Interviewer: The target is a bacterial DUF1508 domain-containing protein: MFNFQFFLISKPIISIMGKFVISTRKNGEVQFNLKAGNGEVILASEGYSAKTSALNGIESVRKNASDDNRYERKESKNGKFMFNLKASNGQVIGTSELYESASGRDKGIESVKRNAPDATIDDQTA

The starting nanobody, numbered sequentially along its chain, is: EVQLVESGGGLVQPGRSLTLSCAASGFTFSDYIYGWYRQAPGKQRELVAAISSSGALYADSVKGRFTISRDNAKNSIYLQMNSLRPEDTALYYCAAFGDNYRDPDYWGQGTQVTVSS

Co-folded model of the target and the binder:
Amino acid sequence: MFNFQFFLISKPIISIMGKFVISTRKNGEVQFNLKAGNGEVILASEGYSAKTSALNGIESVRKNASDDNRYERKESKNGKFMFNLKASNGQVIGTSELYESASGRDKGIESVKRNAPDATIDDQTA
Amino acid sequence: EVQLVESGGGLVQPGRSLTLSCAASGFTFSDYIYGWYRQAPGKQRELVAAISSSGALYADSVKGRFTISRDNAKNSIYLQMNSLRPEDTALYYCAAFGDNYRDPDYWGQGTQVTVSS
Repeated sequence: MFNFQFFLISKPIISIMGKFVISTRKNGEVQFNLKAGNGEVILASEGYSAKTSALNGIESVRKNASDDNRYERKESKNGKFMFNLKASNGQVIGTSELYESASGRDKGIESVKRNAPDATIDDQTA
Repeated sequence: EVQLVESGGGLVQPGRSLTLSCAASGFTFSDYIYGWYRQAPGKQRELVAAISSSGALYADSVKGRFTISRDNAKNSIYLQMNSLRPEDTALYYCAAFGDNYRDPDYWGQGTQVTVSS
């Protein structure tokens, strides 16, 4: 991981938007990651058996992301912080990275709220 | 009653274009994910493209040549097929995903596309 920032070293003239990146895991399952405009993964889905399930998951994230009641704030085993985003039926539709503080976790939630409504789909499956 | 009705199929020469249409009725149109599937002779039915309010997905074999779109005012889904090849010959089905997003819950009857000189 060296100077990969070369193509991003200048201030962009165009807005860098968040993205739902759909990809294939090594086991063949399809998943999506919501990336903020800076490229950080702020929400990750479970593995799906079909692309259309991932597309539905993305719809569910957009539908639920603005509702704070859909976020389940948790602590991990190692004392780090995380959250889940849930659909109206209680099913987990996305999981955060691990954060070092509750404040960082809460900023992550705000990032999902900000990015999800307008994020485009980047289908990287083969 | 829930119905999907495809139209626009036909015989075309390789390299030409064709637009398929699918009229959906009996649905709350915006609540569903829609797809186009195709089945070539002797082959299993395969996903060609899917669309939701969030965007579209394509099979690798058609990326860059086919475009799925929707018109909410007309409750219709379209498949623009450009640069058609003989291997695109198939019966094309419109489909809708209800509660099972792996497999469609509703299917149209299909429209035949034949790409041949």

Designer: All structures and binding changes here are computed predictions, with no measurement to confirm them.

Interviewer: Is Y101W something I'd regret ordering, binding-wise?

Designer: Probably; predicted binding gets worse. In the binder's CDR3 loop, Tyr101 makes backbone hydrogen bonds with target Thr52 and Ser53 and rests against Asn56. With tryptophan there is no reliable pose, perhaps because the larger ring fits poorly against this helix.

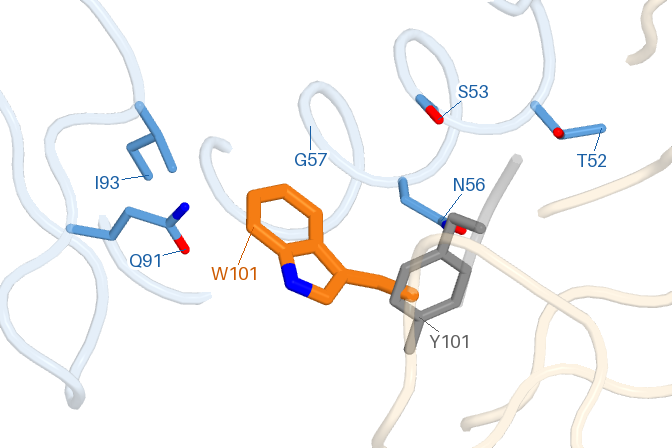
Y101W near target Thr52, Ser53 and Asn56, with the old side chain gray, the new one orange and target residues blue. Only one of the repeated predictions is pictured each time, with dashes for its possible hydrogen bonds; some don't hold up in repeat predictions, and the text doesn't count them.

Interviewer: Does F97G with P104A strengthen binding?

Designer: No, predicted binding gets far weaker. In CDR3, Phe97 lies against target Thr52, while binder Pro104 has no lasting contact. The variant has no dependable pose. Losing the aromatic ring or making the loop more flexible could each be responsible.

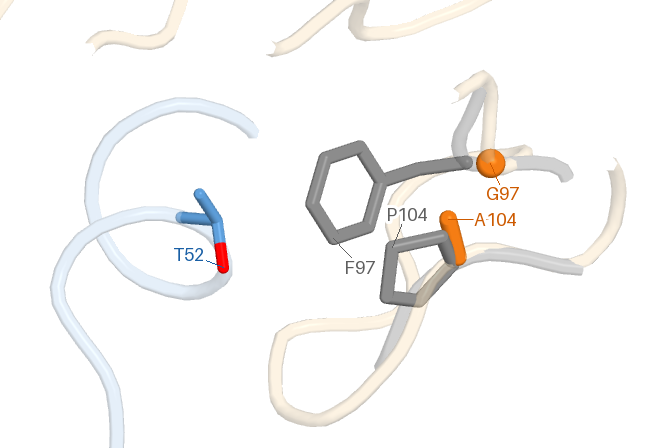
F97G and P104A laid onto the parent's pose, with target Thr52.

Interviewer: In the model, does S54G with Y101F tighten or loosen the complex?

Designer: It loosens the modelled complex greatly. Ser54 in CDR2 hydrogen-bonds to target Glu59 and touches Arg62. Both swaps remove a hydroxyl, but the resulting pose is too uncertain to show which loss matters.

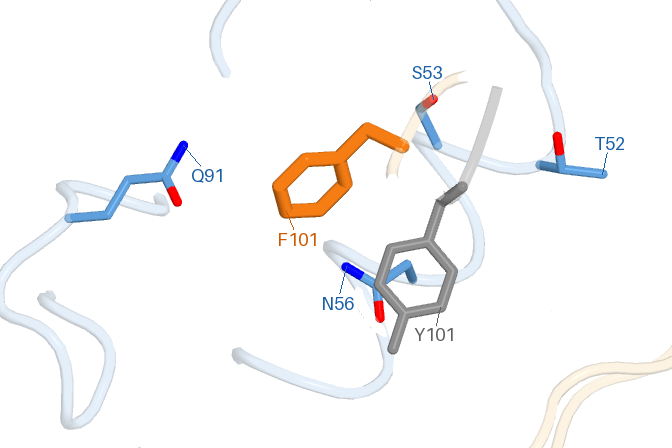
Y101F laid onto the parent's pose, near target Thr52, Ser53 and Asn56.

Interviewer: Weaker or stronger: the binder with L57N and Y101W?

Designer: Far weaker, by prediction, with no settled pose. Leu57 in CDR2 nestles against target Ile22, Lys51, Leu55 and Asp123. Since Y101W alone costs less, polar asparagine probably adds to the damage by giving up hydrophobic packing.

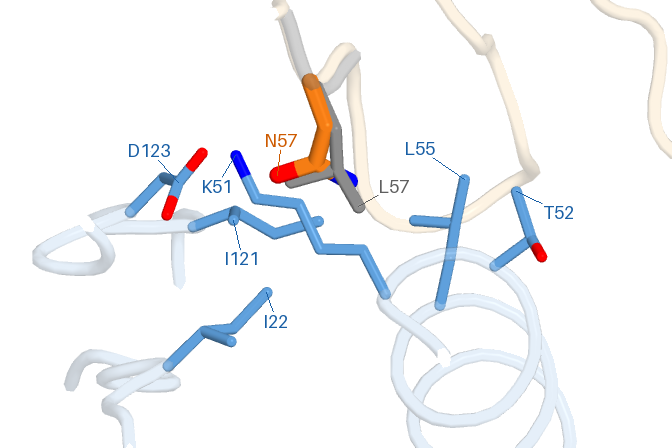
L57N laid onto the parent's pose, near target Ile22, Lys51, Leu55 and Asp123.

Interviewer: Would I regret ordering I33S with Y101F?

Designer: Probably; predicted binding gets much worse. Ile33 in CDR1 covers target Leu55 and Asn56, which a small polar serine may fail to do. The variant has no clear placement, and the two swaps' effects can't be separated.

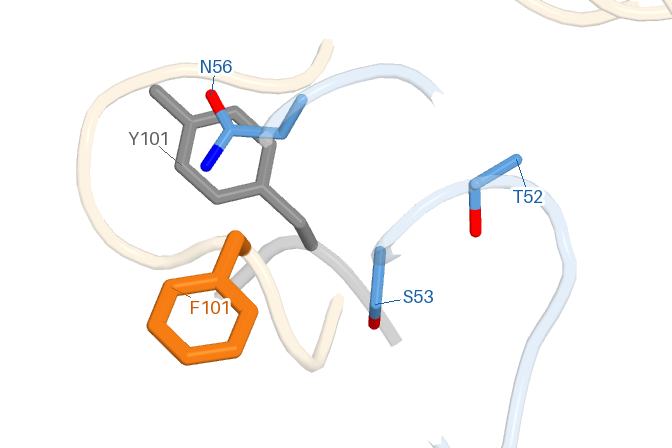
Y101F overlaid on the parent's pose, beside target Thr52, Ser53 and Asn56.

Interviewer: Does S54G with G55R strengthen binding?

Designer: No, computed binding gets far weaker, and the pose becomes uncertain. Binder Ser54 gives up its hydroxyl beside target Glu59. Binder Gly55 only grazes target Leu55 and Ile121, and arginine may bring unwelcome charge to that nonpolar patch.

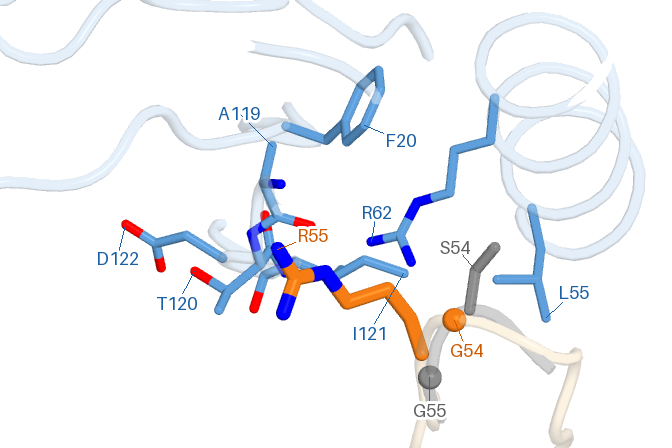
G55R and S54G laid onto the parent's pose, near target Leu55, Arg62 and Ile121.

Interviewer: Does S54R with Y58L tighten or loosen the modelled complex?

Designer: It loosens the modelled complex sharply, leaving no reliable pose. Arginine at binder position 54 might be repelled by target Arg62. Tyr58 in CDR2 makes a backbone hydrogen bond to target Lys51, and its ring may help position that backbone. Either swap could be responsible.

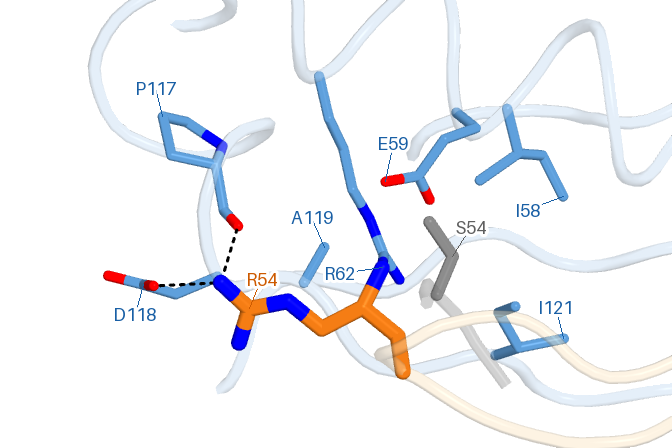
S54R near target Ile58, Glu59 and Arg62.

Interviewer: Weaker or stronger: the binder with L57I?

Designer: Stronger, by prediction. Isoleucine keeps the contacts with target Lys51 and Leu55, trading Ile22 and Asp123 for Thr52. The binder's framework Leu47 now meets that threonine too. Branching nearer the backbone seems to suit this helix face, and L57I joins the parent sequence.

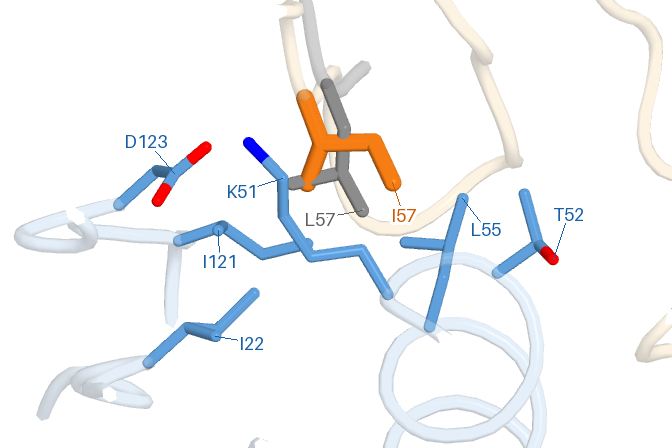
L57I among target Ile22, Lys51, Thr52, Leu55 and Asp123.

Interviewer: Would I regret ordering G55L with R102D?

Designer: No, predicted binding improves. The new leucine in CDR2 reaches target Arg62 and Ile121. In CDR3, Asp102 keeps arginine's hydrogen bond to target Ser49 and its contact with Ala50, and adds hydrogen bonds to target Ser53. Binder Ser54 loses its packing against Arg62, while framework Lys63 loses both a like-charge approach to target Lys51 and a hydrogen bond to Thr125. Extra packing and new hydrogen bonds could both contribute. Both swaps carry forward.

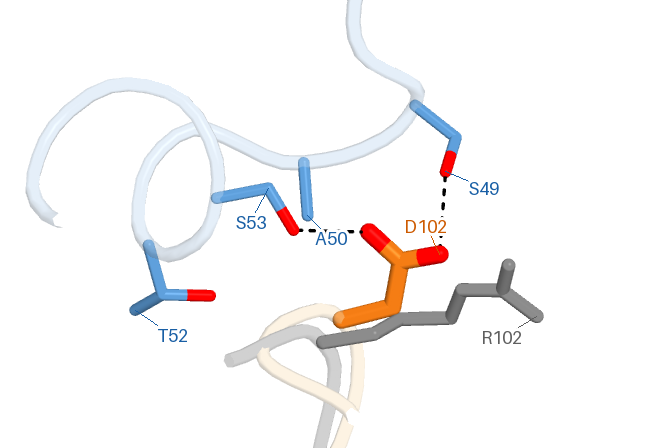
R102D beside target Ser49, Ala50, Thr52 and Ser53.

Interviewer: Does Y58D strengthen binding?

Designer: No, predicted binding gets far weaker. The backbone hydrogen bond to target Lys51 survives, but the aspartate lies near target Asp123, where like charges probably repel. Binder Ile33, Ile57 and Tyr101 each lose a contact with the helix. A new salt bridge from binder Asp60 to target Lys51 and a hydrogen bond from Tyr101 to target Asn56 apparently can't compensate.

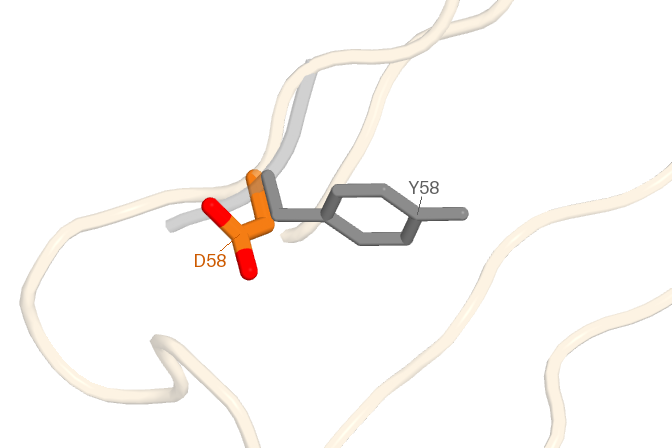
Y58D, with no target residue close enough to be drawn.

Interviewer: In the model, does L55S with F97H tighten or loosen the complex?

Designer: It loosens the modelled complex. Binder Ser55 still touches target Ile121 and now hydrogen-bonds to Arg62, and His97 stays against target Thr52. However, binder Leu47 and Ile57 lose that threonine, and binder Lys63 loses its salt bridge to target Asp123. Both swaps reduce hydrophobic surface, which plausibly explains the drop.

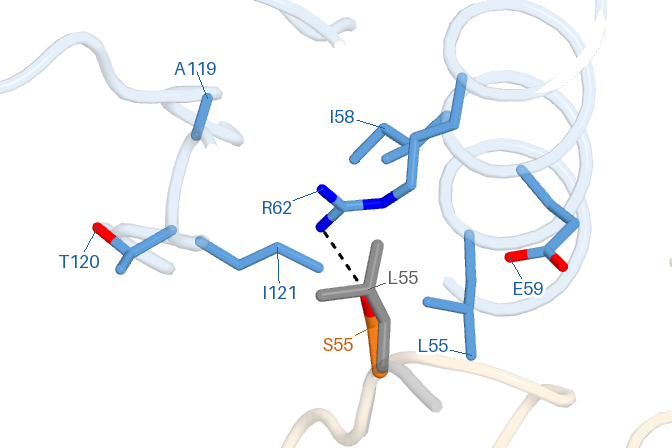
L55S near target Leu55, Glu59, Arg62 and Ile121.

Interviewer: Weaker or stronger: the binder with S54K and D102W?

Designer: Far weaker in the prediction, with no clear placement. Binder Ser54 only brushes target Arg62 in this parent sequence, but lysine would bring a like charge near it. Tryptophan replaces the compact aspartate that bonds to target Ser49 and Ser53. Either change could hurt.

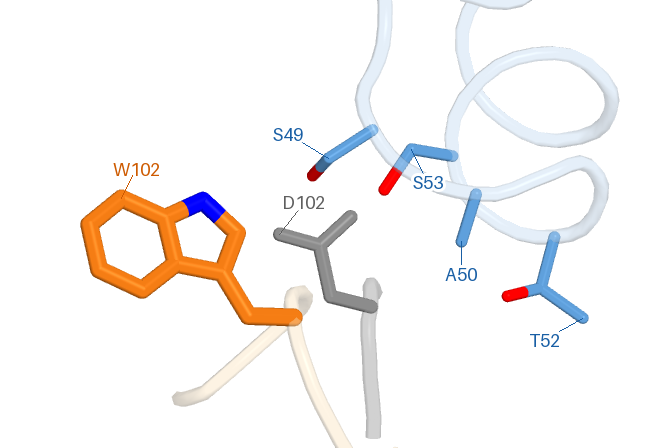
D102W laid onto the parent's pose, near target Ser49, Ala50 and Ser53.

Interviewer: Is I33L with S52G something I'd regret ordering?

Designer: No, it improves predicted binding. Binder Leu33 covers target Leu55 and Asn56, as isoleucine does. In CDR2, glycine gives up Ser52's hydrogen bond to target Glu59 and most of its packing, yet binder Ser53, Ser54 and Leu55 all gain backbone hydrogen bonds to that glutamate. Glycine may let the loop close around the carboxylate, though neither swap is tried alone. Both enter the parent sequence.

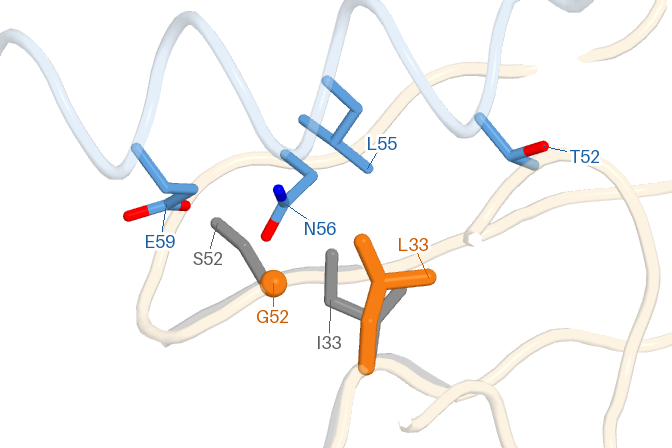
I33L and S52G with target Thr52, Leu55, Asn56 and Glu59.

Interviewer: Does S54Q with Y58R strengthen binding?

Designer: No, computed binding stays about the same. Glutamine retains serine's hydrogen bonds to target Glu59 and Arg62, and arginine keeps the backbone bond to target Lys51. Binder Leu55 gains packing against Glu59, while binder Ile57 loses target Thr52 and Lys63 loses its salt bridge. Preserving those hydrogen bonds may explain the tolerance. The parent sequence stays as it is.

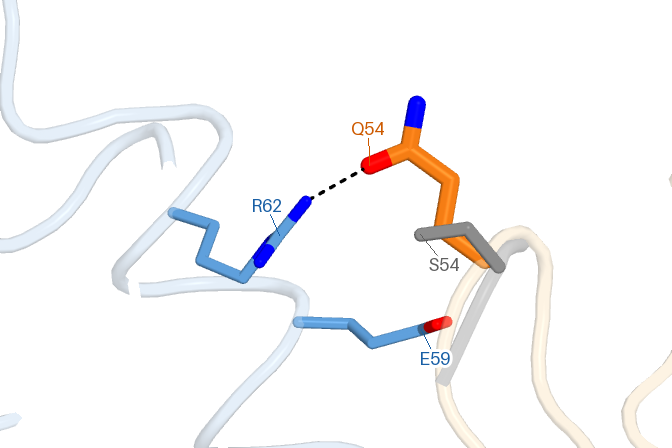
S54Q beside target Glu59 and Arg62.

Interviewer: Does L33Y with L55V tighten or loosen the modelled complex?

Designer: It loosens the modelled complex greatly, and the pose is unreliable. Tyrosine may be too bulky where binder Leu33 meets target Leu55 and Asn56, and valine may be too short to span target Arg62 and Ile121. There are no dependable contacts to settle it.

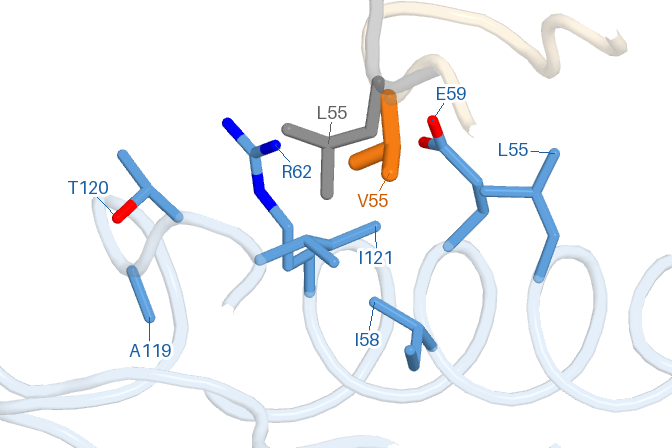
L55V laid onto the parent's pose, near target Glu59, Arg62 and Ile121.

Interviewer: Weaker or stronger: the binder with L33W and Y101T?

Designer: Far weaker, as computed. Binder Trp33 still meets target Leu55 and Asn56, and both it and binder Leu55 now press against target Glu59. Binder Thr101 keeps most of tyrosine's contacts, but its hydrogen bond to target Ser53 is no longer backbone-to-backbone. Crowding at 33 or the missing ring at 101 may matter, though the contacts don't explain so large a drop.

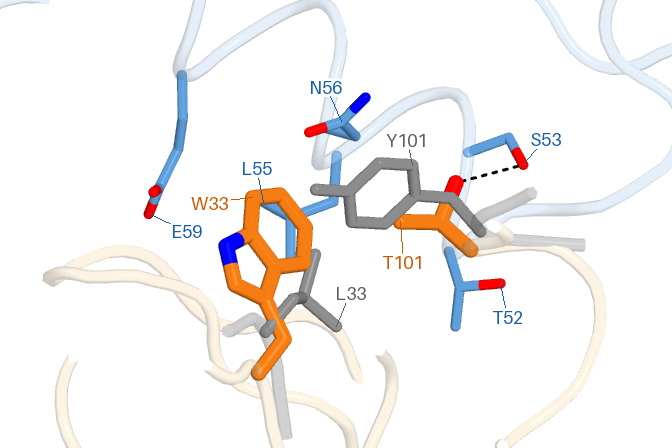
Y101T and L33W with target Thr52, Ser53, Leu55, Asn56 and Glu59.

Interviewer: Would I regret ordering F97S with D102V?

Designer: Probably; predicted binding gets far worse, with no settled pose. Serine removes the ring lying against target Thr52, and valine's side chain can't hydrogen-bond to target Ser49 or Ser53. Either loss, or both, could account for it.

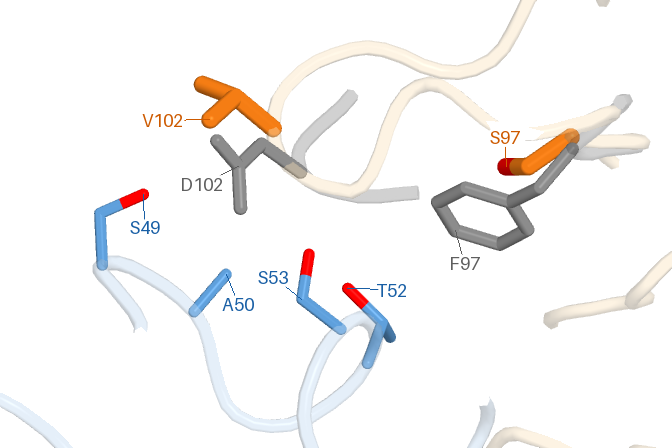
D102V and F97S laid onto the parent's pose, near target Ser49, Ala50, Thr52 and Ser53.

Interviewer: Which design ranks best overall?

Designer: The one carrying I33L, S52G, G55L, L57I and R102D. It is predicted to bind far better than the start, with a confidently modelled interface. Its sequence is: EVQLVESGGGLVQPGRSLTLSCAASGFTFSDYLYGWYRQAPGKQRELVAAIGSSLAIYADSVKGRFTISRDNAKNSIYLQMNSLRPEDTALYYCAAFGDNYDDPDYWGQGTQVTVSS

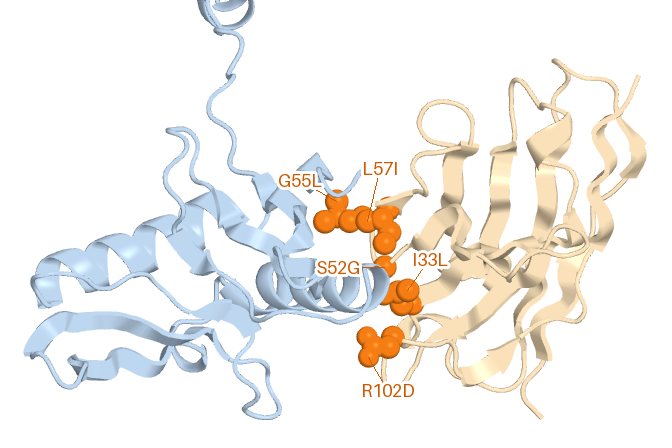
The whole final complex, with the target pale blue, the binder pale orange and side chains that differ from the start as orange spheres.

Interviewer: What does this target want from a binder?

Designer: The predictions favor well-fitted hydrophobic side chains along the target helix from Lys51 to Arg62. On the binder, that means leucine at 33, isoleucine at 57, and Leu47 and Phe97 against target Thr52, with leucine at 55 reaching across to target Ile121.

They also favor hydrogen bonds on both sides of that patch. In CDR2, glycine at 52 accompanies backbone bonds from positions 53 to 55 to target Glu59. In CDR3, tyrosine at 101 and aspartate at 102 together hold target Ser49, Thr52 and Ser53. Binder position 54 appears to suit a neutral polar side chain, serine or glutamine.

The clearest things to avoid are aspartate at 58, near target Asp123, and tryptophan at 101, since each lowers predicted binding by itself. Paired swaps argue more tentatively against large aromatics at 33, positive charge at 54 or 55, small or polar replacements at 33, 55, 57 and 97, and hydrophobic side chains at 102.